# Nanobody substitutions against a salmonid pyrin domain-containing protein

The target was a pyrin domain-containing protein from Salmoninae, possibly just one domain of it.

Target sequence: MIIVVFHCLDVSRSYNAWIGILRRLLATLEELVTDELKMFQWFLNQNVLEGFSSIPSSRLENADRQDTVDKMVETYGPEGAVKISLEILRKMDQNNLAENLIICP

Starting nanobody, numbered sequentially along the chain: QVQLQESGGGLEQAGDSLRLSCAASGLTDNFLYAGWFRQAPGKEREFVAYINLILGRTYYTNSVKGRFTISRDNAKNTVYLQMNSLKPEDTAVYYCARAGGGGSLSTVEGYDYWGQGTQVTVSS

Structure prediction before any mutation:
């Protein structure tokens, strides 16, 4: 967690980096095919992620990739959304996507 | 210091249209969400609509769906509320607000900055 947050925020100390974070999250979820997106959303609904509350299934029903990013940022804030996304991607064995998300713009 | 200024309020007749504007100044690039709320006399401030300023996703309270449209012009740091098919029940002071996320965007408590409000009055 500390390494992920520190790496993603190294070059961005201002709120302008939040726009960049949101765009990186969307680009990452756009690499997931439909079944992978559903698995990602399933992890968001599960209360198995340390330090993060779950997002109820009703708030993710029929959510596309943009909706999913929006719900994460709404629930956890921009930085929290990155942290939970990395945790989920690694649980899904999407390590290349997790690596790409760490490399912030 | 972020400052939000609503404009465009006025007196309209039922069935008319009106567009509200909310211009933001100061360090405005730091907010991901904008919202509109309204407060009728003797009532609590209630949620009308919000927009994700980057993704463009919009959300509305049920009583305004199909009649009101929230939009943004990021180049002007301005958010709009287009109000069509106005009803007397829409009479209120309308407030715009900004938030960074991590709270409930359909509640007053979810927003960090507020405008001064603009009066909308709809007569029968």
């Amino acid at each position: 967690m500390i390494i992920v947050v520190f790496h993603c925020l190294d070059v961005s100390r201002s709120y302008n980096a939040w726009i960049g974070i949101l765009r990186r999250l969307l680009a990452t979820l756009e690499e997931l095919v439909t079944d992978e997106l559903k698995m990602f959303q399933w992890f968001l609904n599960q209360n198995v992620l340390e330090g993060f509350s779950s997002i109820p299934s009703s708030r993710l029903e029929n959510a596309d990739r943009q909706d999913t990013v929006d719900k994460m940022v709404e629930t956890y804030g921009p930085e929290g959304a990155v942290k939970i996304s990395l945790e989920i991607l690694r649980k899904m064995d999407q390590n290349n996507l997790a690596e790409n998300l760490i490399i912030c713009p | 210091q972020v400052q939000l200024q609503e404009s465009g309020g006025g007196l309209e007749q039922a069935g008319d249209s009106l567009r509200l504007s909310c211009a933001a100044s100061g360090l405005t690039d730091n907010f991901l969400y904008a919202g509109w709320f309204r407060q009728a006399p003797g009532k609590e401030r209630e949620f009308v609509a919000y927009i994700n300023l980057i993704l463009g996703r919009t959300y509305y309270t049920n009583s305004v769906k199909g009649r009101f449209t929230i939009s943004r012009d990021n180049a002007k740091n301005t958010v709009y509320l287009q109000m069509n098919s106005l009803k007397p029940e829409d009479t209120a002071v309308y407030y715009c607000a900004r938030a960074g996320g991590g709270g409930s965007l359909s509640t007053v408590e979810g927003y960090d900055y507020w405008g001064q409000g603009t009066q909308v009055t709809v007569s029968s």

All structures and outcomes here came from computed predictions, and no affinity was measured.

## Across the binder's three loops

With D29E+G101N, predicted binding came out weaker than for the starting nanobody, which remained the baseline. The variant lengthened an acidic side chain in CDR1 and replaced a flexible CDR3 glycine with an amide. Neither design settled into a reliable position on the target, so contacts could not explain the difference.

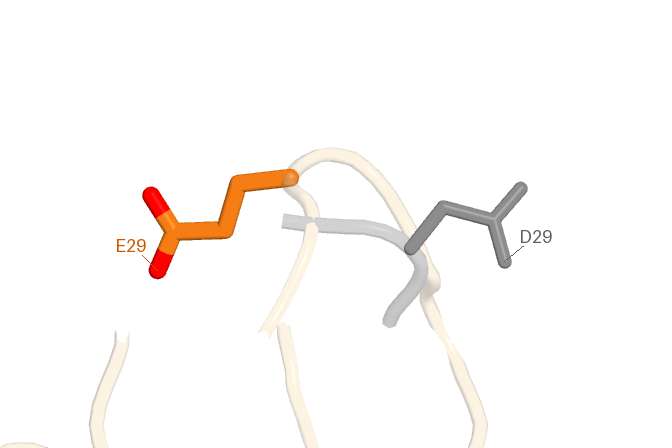
D29E, with the old binder laid onto the new pose and no target residue near enough to draw; close-ups show old side chains in gray, new ones in orange and target residues in blue. Throughout, dashed lines are the polar contacts of just the one model drawn; the discussion ignores those that don't recur across predictions.

Given Y33V+I54T, predicted binding dropped. CDR1 lost an aromatic ring and its hydroxyl, while CDR2 traded a hydrophobic side chain for a smaller, polar one. Both substitutions reduced the surface available for packing, but the placement stayed too uncertain to confirm that as the cause.

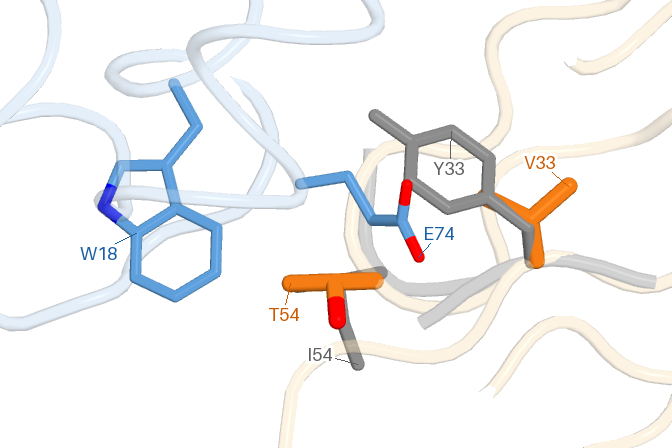
Y33V+I54T with target W18 and E74, the old binder laid onto the new pose.

The Y50F+G102N variant was predicted to bind less tightly than the baseline. It removed a hydroxyl from CDR2 and added a side chain to the glycine run in CDR3. Again there was no dependable model of the complex to interpret.

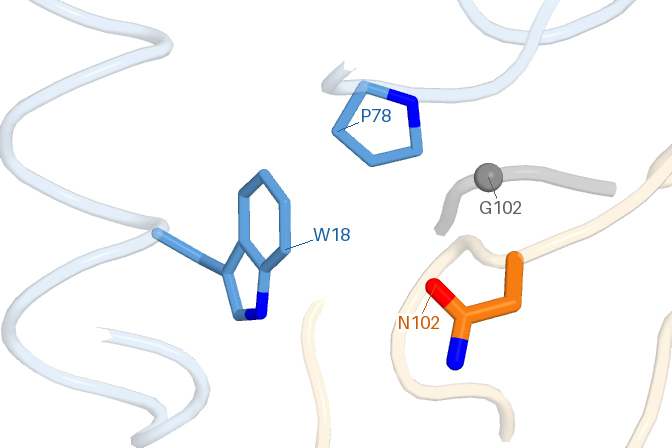
G102N with target W18 and P78, the old binder laid onto the new pose.

For G101N+L105M, the result was a predicted loss of affinity. Both substitutions lay in CDR3, where methionine kept position 105 hydrophobic but made it more flexible. The pose remained unresolved. G101N had now fared poorly with two different partners, though it was never tested alone.

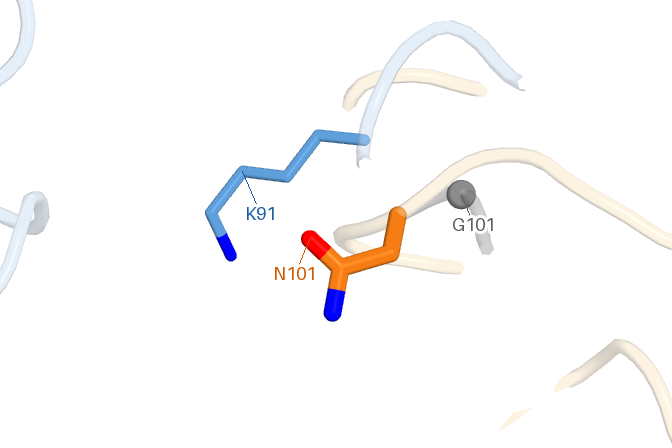
G101N with target K91, the old binder laid onto the new pose.

## CDR2 and its neighbouring loops

L55V+R57V was predicted to reduce binding. It shortened a hydrophobic side chain and removed a positive charge, leaving CDR2 with less reach and one fewer partner for acidic groups. No trustworthy contacts were available before or after.

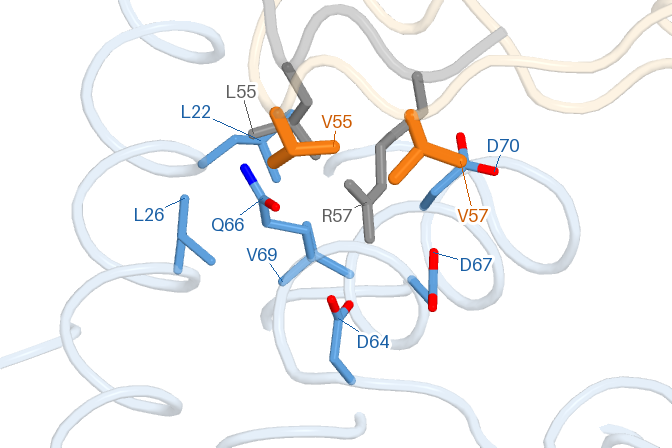
L55V+R57V with target L22, L26, D64, Q66, D67, V69 and D70.

N30S+G100R was a step backward in predicted binding. CDR1 received a smaller polar residue and CDR3 a long, positively charged one. The added charge did not bring a well-defined complex, and the reason for the loss stayed open.

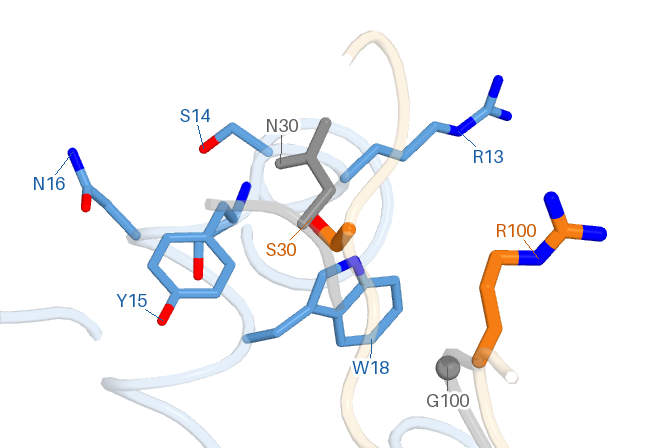
N30S+G100R with target R13, S14, Y15, N16 and W18.

With L55E+G103Y, computed binding again came out weaker than the baseline's. A CDR2 leucine became acidic and a CDR3 glycine became a bulky aromatic, with no credible docking position either way. The starting sequence therefore stayed in place.

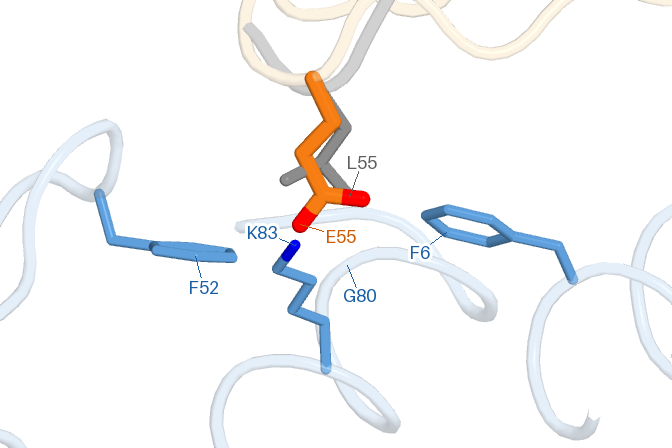
L55E with target F6, F52, G80 and K83, the old binder laid onto the new pose.

Given L27M+S104P, predicted binding rose sharply, and this variant became the baseline. The nanobody now adopted a defined pose, although the new side chains did little in it directly. M27 in CDR1 made no consistent contact, and P104 in CDR3 only grazed target E74.

Proline restricts the backbone, so one plausible reading was that it steadied the glycine-rich CDR3 in a shape that suited the target. The substitutions arrived together, however, and a contribution from M27 could not be excluded.

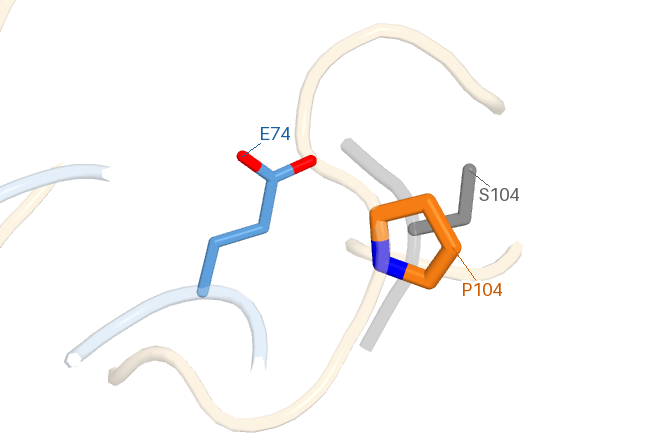
S104P with target E74.

The F31N+R57K variant was predicted to bind more tightly than that baseline and replaced it. In CDR1, F31 had only brushed target Y15, whereas the smaller N31 packed against it. In CDR2, K57 preserved the arginine's salt bridges to target D64 and D67, and also packed on target Q66 and hydrogen-bonded to it through the backbone. Binder I54 lost its packing on target R23.

The acidic patch thus accommodated either positive side chain. The gain may have come from a closer fit at Y15, at Q66 or at both.

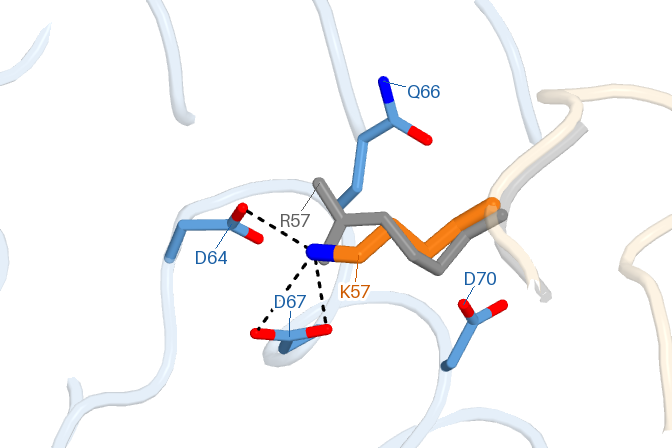
R57K with target D64, Q66, D67 and D70.

## The target's helical face

For I54W+L105K, the result was a large predicted loss of affinity. Binder I54 had packed on target Y15, I19 and L22, while binder L105 had packed on target E74 and hydrogen-bonded to it through its own backbone. The variant no longer had a reliable pose.

Tryptophan may have been too large to lie against that helix. Lysine looked like a natural partner for E74, but the existing contact used packing and backbone, and a complementary charge was no guarantee of keeping either.

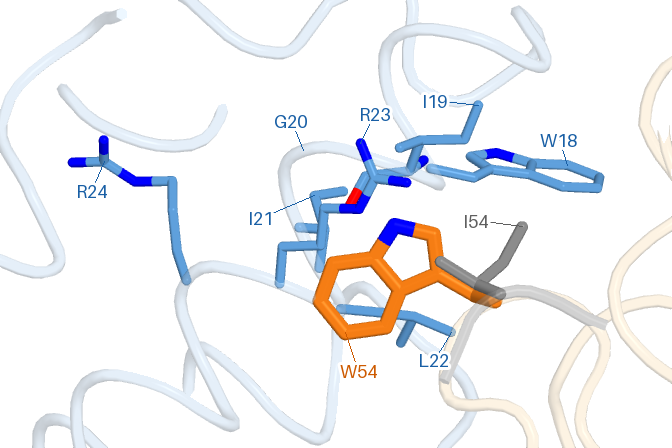
I54W with target residues W18 through R24, the variant laid onto the earlier design's pose.

G56S+G103R was predicted to reduce binding greatly. In CDR2, the faint contact of G56 with target Q66 disappeared with serine. In CDR3, G103 had formed a backbone-to-backbone hydrogen bond with target E74, but arginine merely skimmed that residue and formed no salt bridge.

The effects spread further. Binder Y33 gave up its packing on target D70, packed on E74 and gained hydrogen bonds to the backbone of both. Binder L55 came away from target R23 and L26. This suggested a shifted fit whose new polar contacts did not repay the losses.

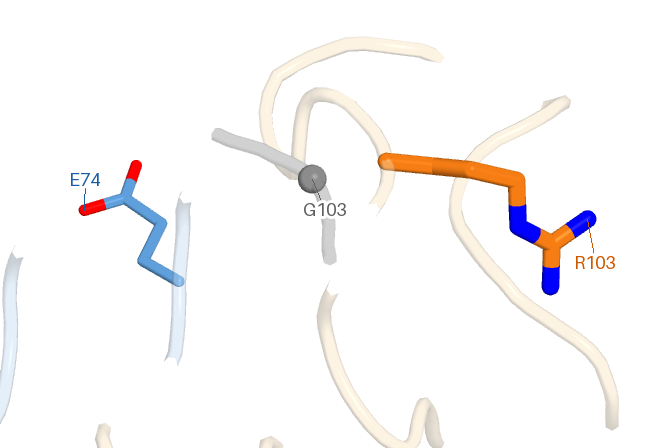
G103R with target E74.

Y33H+I54S was a major step backward in predicted binding. Binder Y33 had hydrogen-bonded to target D70 and packed on D70 and V73, while I54 had covered target Y15, I19 and L22. After the substitutions, the pose became uncertain.

Histidine lacks tyrosine's reach, and serine offers almost no hydrophobic surface, so either could have undermined the interface. The earlier Y33V+I54T variant had shrunk the same two side chains and also scored below its baseline.

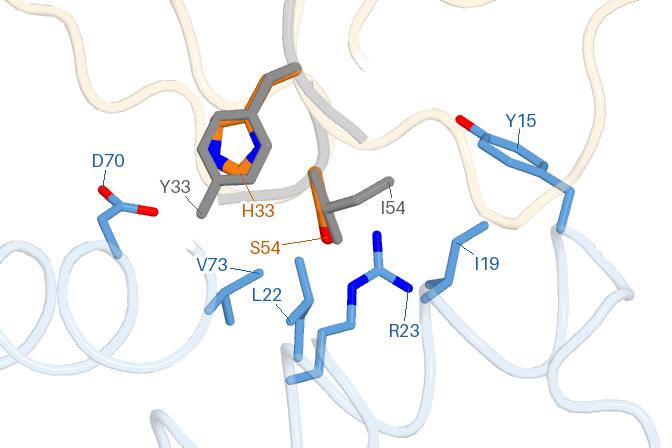
Y33H+I54S with target Y15, I19, L22, R23, D70 and V73, the variant laid onto the earlier design's pose.

With T28N+G100N, predicted binding came out stronger, and both substitutions were carried into a new baseline. In CDR1, T28 had made no lasting contact, while N28 lightly touched target Y15. In CDR3, G100 had only grazed target V73 and P78, but N100 packed on target W18. Binder I54 also regained its packing on target R23.

A small, flat amide can rest against an aromatic ring without burying a charge, which made the W18 contact an attractive explanation. It remained an inference, since N28 arrived at the same time.

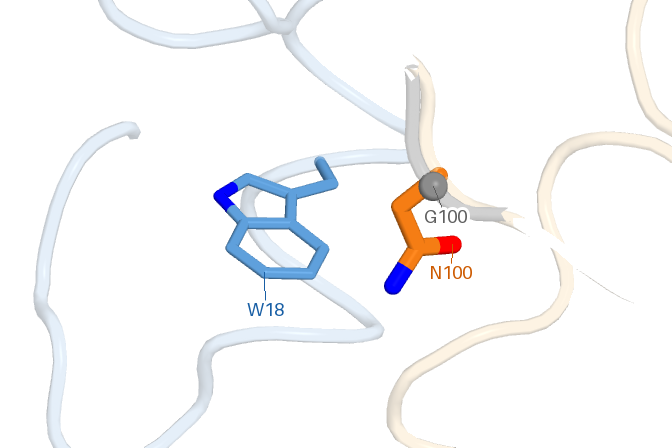
G100N with target W18.

## Around target W18, D70 and E74

Given Y33R+N100P, predicted binding fell steeply. These positions had supplied the tyrosine's hydrogen bond to target D70, its packing on D70 and V73, and the asparagine's contact with target W18. The variant could not be placed with confidence.

Arginine could in principle pair with D70, but it would not reproduce a rigid ring lying against the helix. Proline may also have bent CDR3 unfavorably, even though the loop had accepted one at position 104.

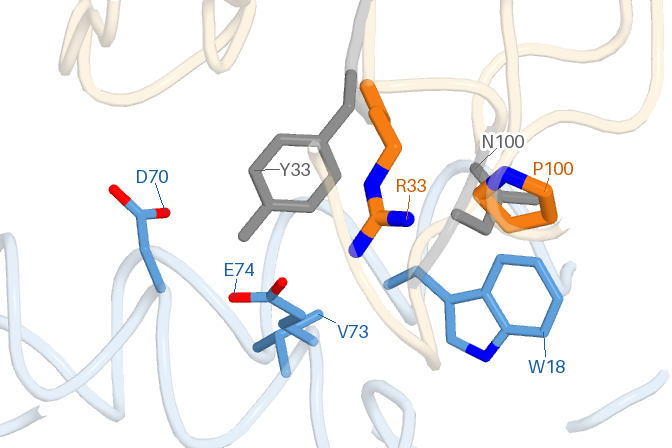
Y33R+N100P with target W18, D70, V73 and E74, the variant laid onto the earlier design's pose.

The L32Y+G103S variant was predicted to bind far less tightly than the baseline. In CDR1, Y32 kept the leucine's packing on target W18, L22 and P78 and added a hydrogen bond to the W18 backbone. In CDR3, S103 kept the backbone bond to target E74. The only contact lost was the packing of binder N100 on W18.

These contacts did not readily explain so large a drop. The bigger ring may have crowded the space around W18, or serine may have strained the loop.

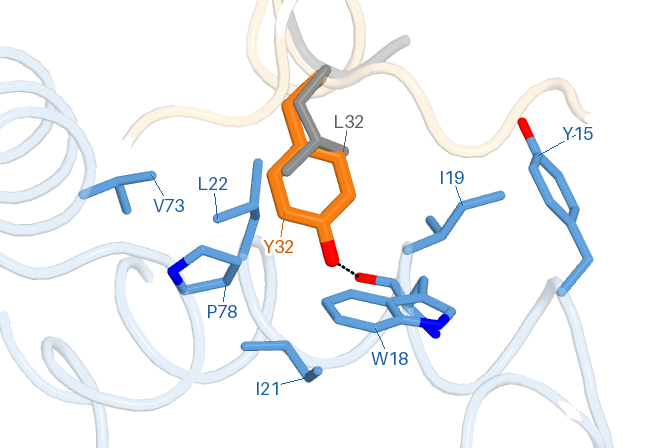
L32Y with target Y15, W18, I19, I21, L22, V73 and P78.

For L32K+N52H, the result was a large predicted loss of affinity. Binder L32 had sat against the hydrophobic cluster of target W18, L22 and P78, and N52 in CDR2 had packed on and hydrogen-bonded to target D70. No dependable pose survived.

Placing a lysine charge in that cluster would probably be costly. Histidine can donate a hydrogen bond as asparagine does, but its size and geometry may not have suited D70.

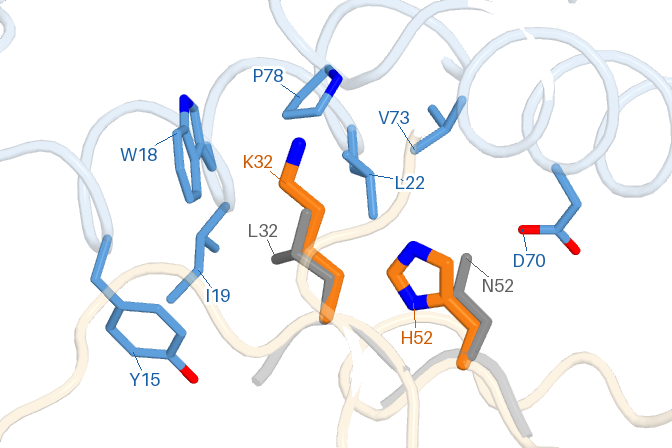
L32K+N52H with target Y15, W18, I19, L22, D70, V73 and P78, the variant laid onto the earlier design's pose.

G103P+L105R was predicted to reduce binding severely. Both original CDR3 residues had used their backbones to hydrogen-bond with target E74, and L105 had packed on it too. The variant's placement was unreliable.

Proline has no backbone NH to donate, and here it sat directly before P104, probably restricting the loop further. Arginine at 105, like lysine earlier, gave no sign of benefiting from the nearby acid.

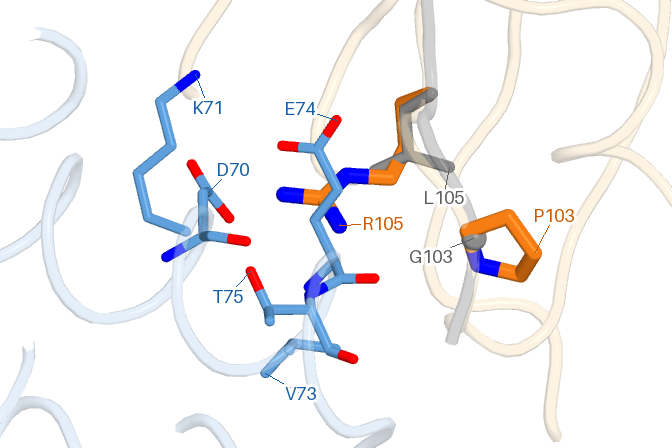
G103P+L105R with target D70, K71, V73, E74 and T75, the variant laid onto the earlier design's pose.

D29I+L32F was a long step backward in predicted binding. Within CDR1, D29 had only brushed target Y15, while L32 had packed on target W18, L22 and P78. This variant also lacked a well-defined pose.

Phenylalanine kept position 32 hydrophobic, so together with the tyrosine result it hinted that size and shape mattered there. Replacing D29 could also have disturbed the loop itself.

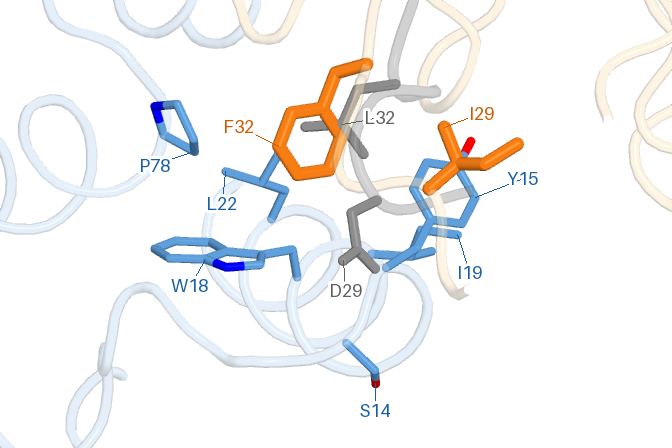
D29I+L32F with target S14, Y15, W18, I19, L22 and P78.

With I54M+G103H, computed binding came out much weaker than for the baseline. Binder M54 retained packing on target I19 and L22 but lost R23. H103 made only glancing contact with target E74, in place of the glycine's backbone bond. Elsewhere, binder L55 lost its packing on target L26, Y59 its hydrogen bond to target D67, and L105 its backbone bond to E74.

Binder Y33 gained packing on E74 and hydrogen bonds to the backbone of target D70 and E74, just as it had in the G103R variant. That repeat suggested that a bulky residue at 103 displaced CDR3 and shifted the interface.

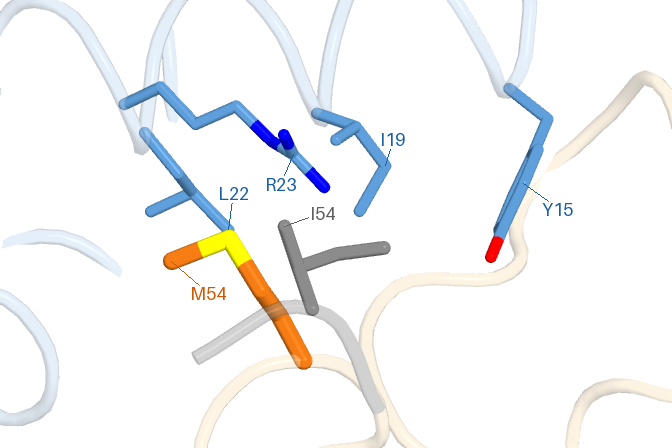
I54M with target Y15, I19, L22 and R23.

## The whole interface

The best design was the baseline established by T28N+G100N, carrying L27M+T28N+F31N+R57K+G100N+S104P relative to the start. It had a confidently modelled interface and far stronger predicted binding than the starting nanobody.

Final sequence: QVQLQESGGGLEQAGDSLRLSCAASGMNDNNLYAGWFRQAPGKEREFVAYINLILGKTYYTNSVKGRFTISRDNAKNTVYLQMNSLKPEDTAVYYCARANGGGPLSTVEGYDYWGQGTQVTVSS

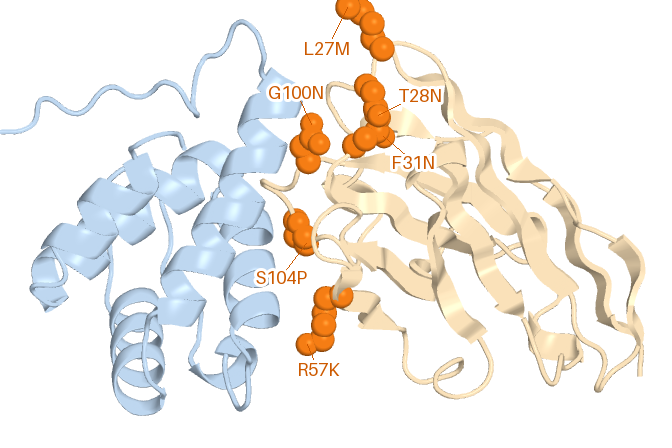
The final complex, with the target in pale blue, the binder in pale orange and the side chains that differ from the start as orange spheres.

Since every variant changed two residues, the preferences at individual positions were inferences. On the target's hydrophobic face, the predictions favored medium-sized, branched aliphatic side chains. Binder L32 packed on target W18, L22 and P78, I54 on I19, L22 and R23, and L55 on L22, R23, L26 and V69. The compact amide of binder N100 rested on W18.

On the acidic patch, they favored a positive charge at binder position 57, where lysine paired with target D64 and D67. Neutral hydrogen-bond donors served target D70, namely binder Y33, N52 and Y59. Y33 also packed on target V73, and Y59 also bonded to D67.

At target V73 and E74, they favored a close approach by the CDR3 backbone. Binder G102 hydrogen-bonded to the backbone of both and G103 to that of E74, while L105 added packing and its own backbone bond to E74. The neighbouring P104 possibly held this shape.

The predictions argued against aromatics or charge at binder position 32, against shrinking or enlarging I54, and against replacing Y33 or G103. They also disfavored putting positive charges at 103 or 105 simply because target E74 was close. Above all, they favored keeping the hydrophobic packing and the CDR3 backbone bonds together, since extra hydrogen bonds elsewhere never made up for disturbing them.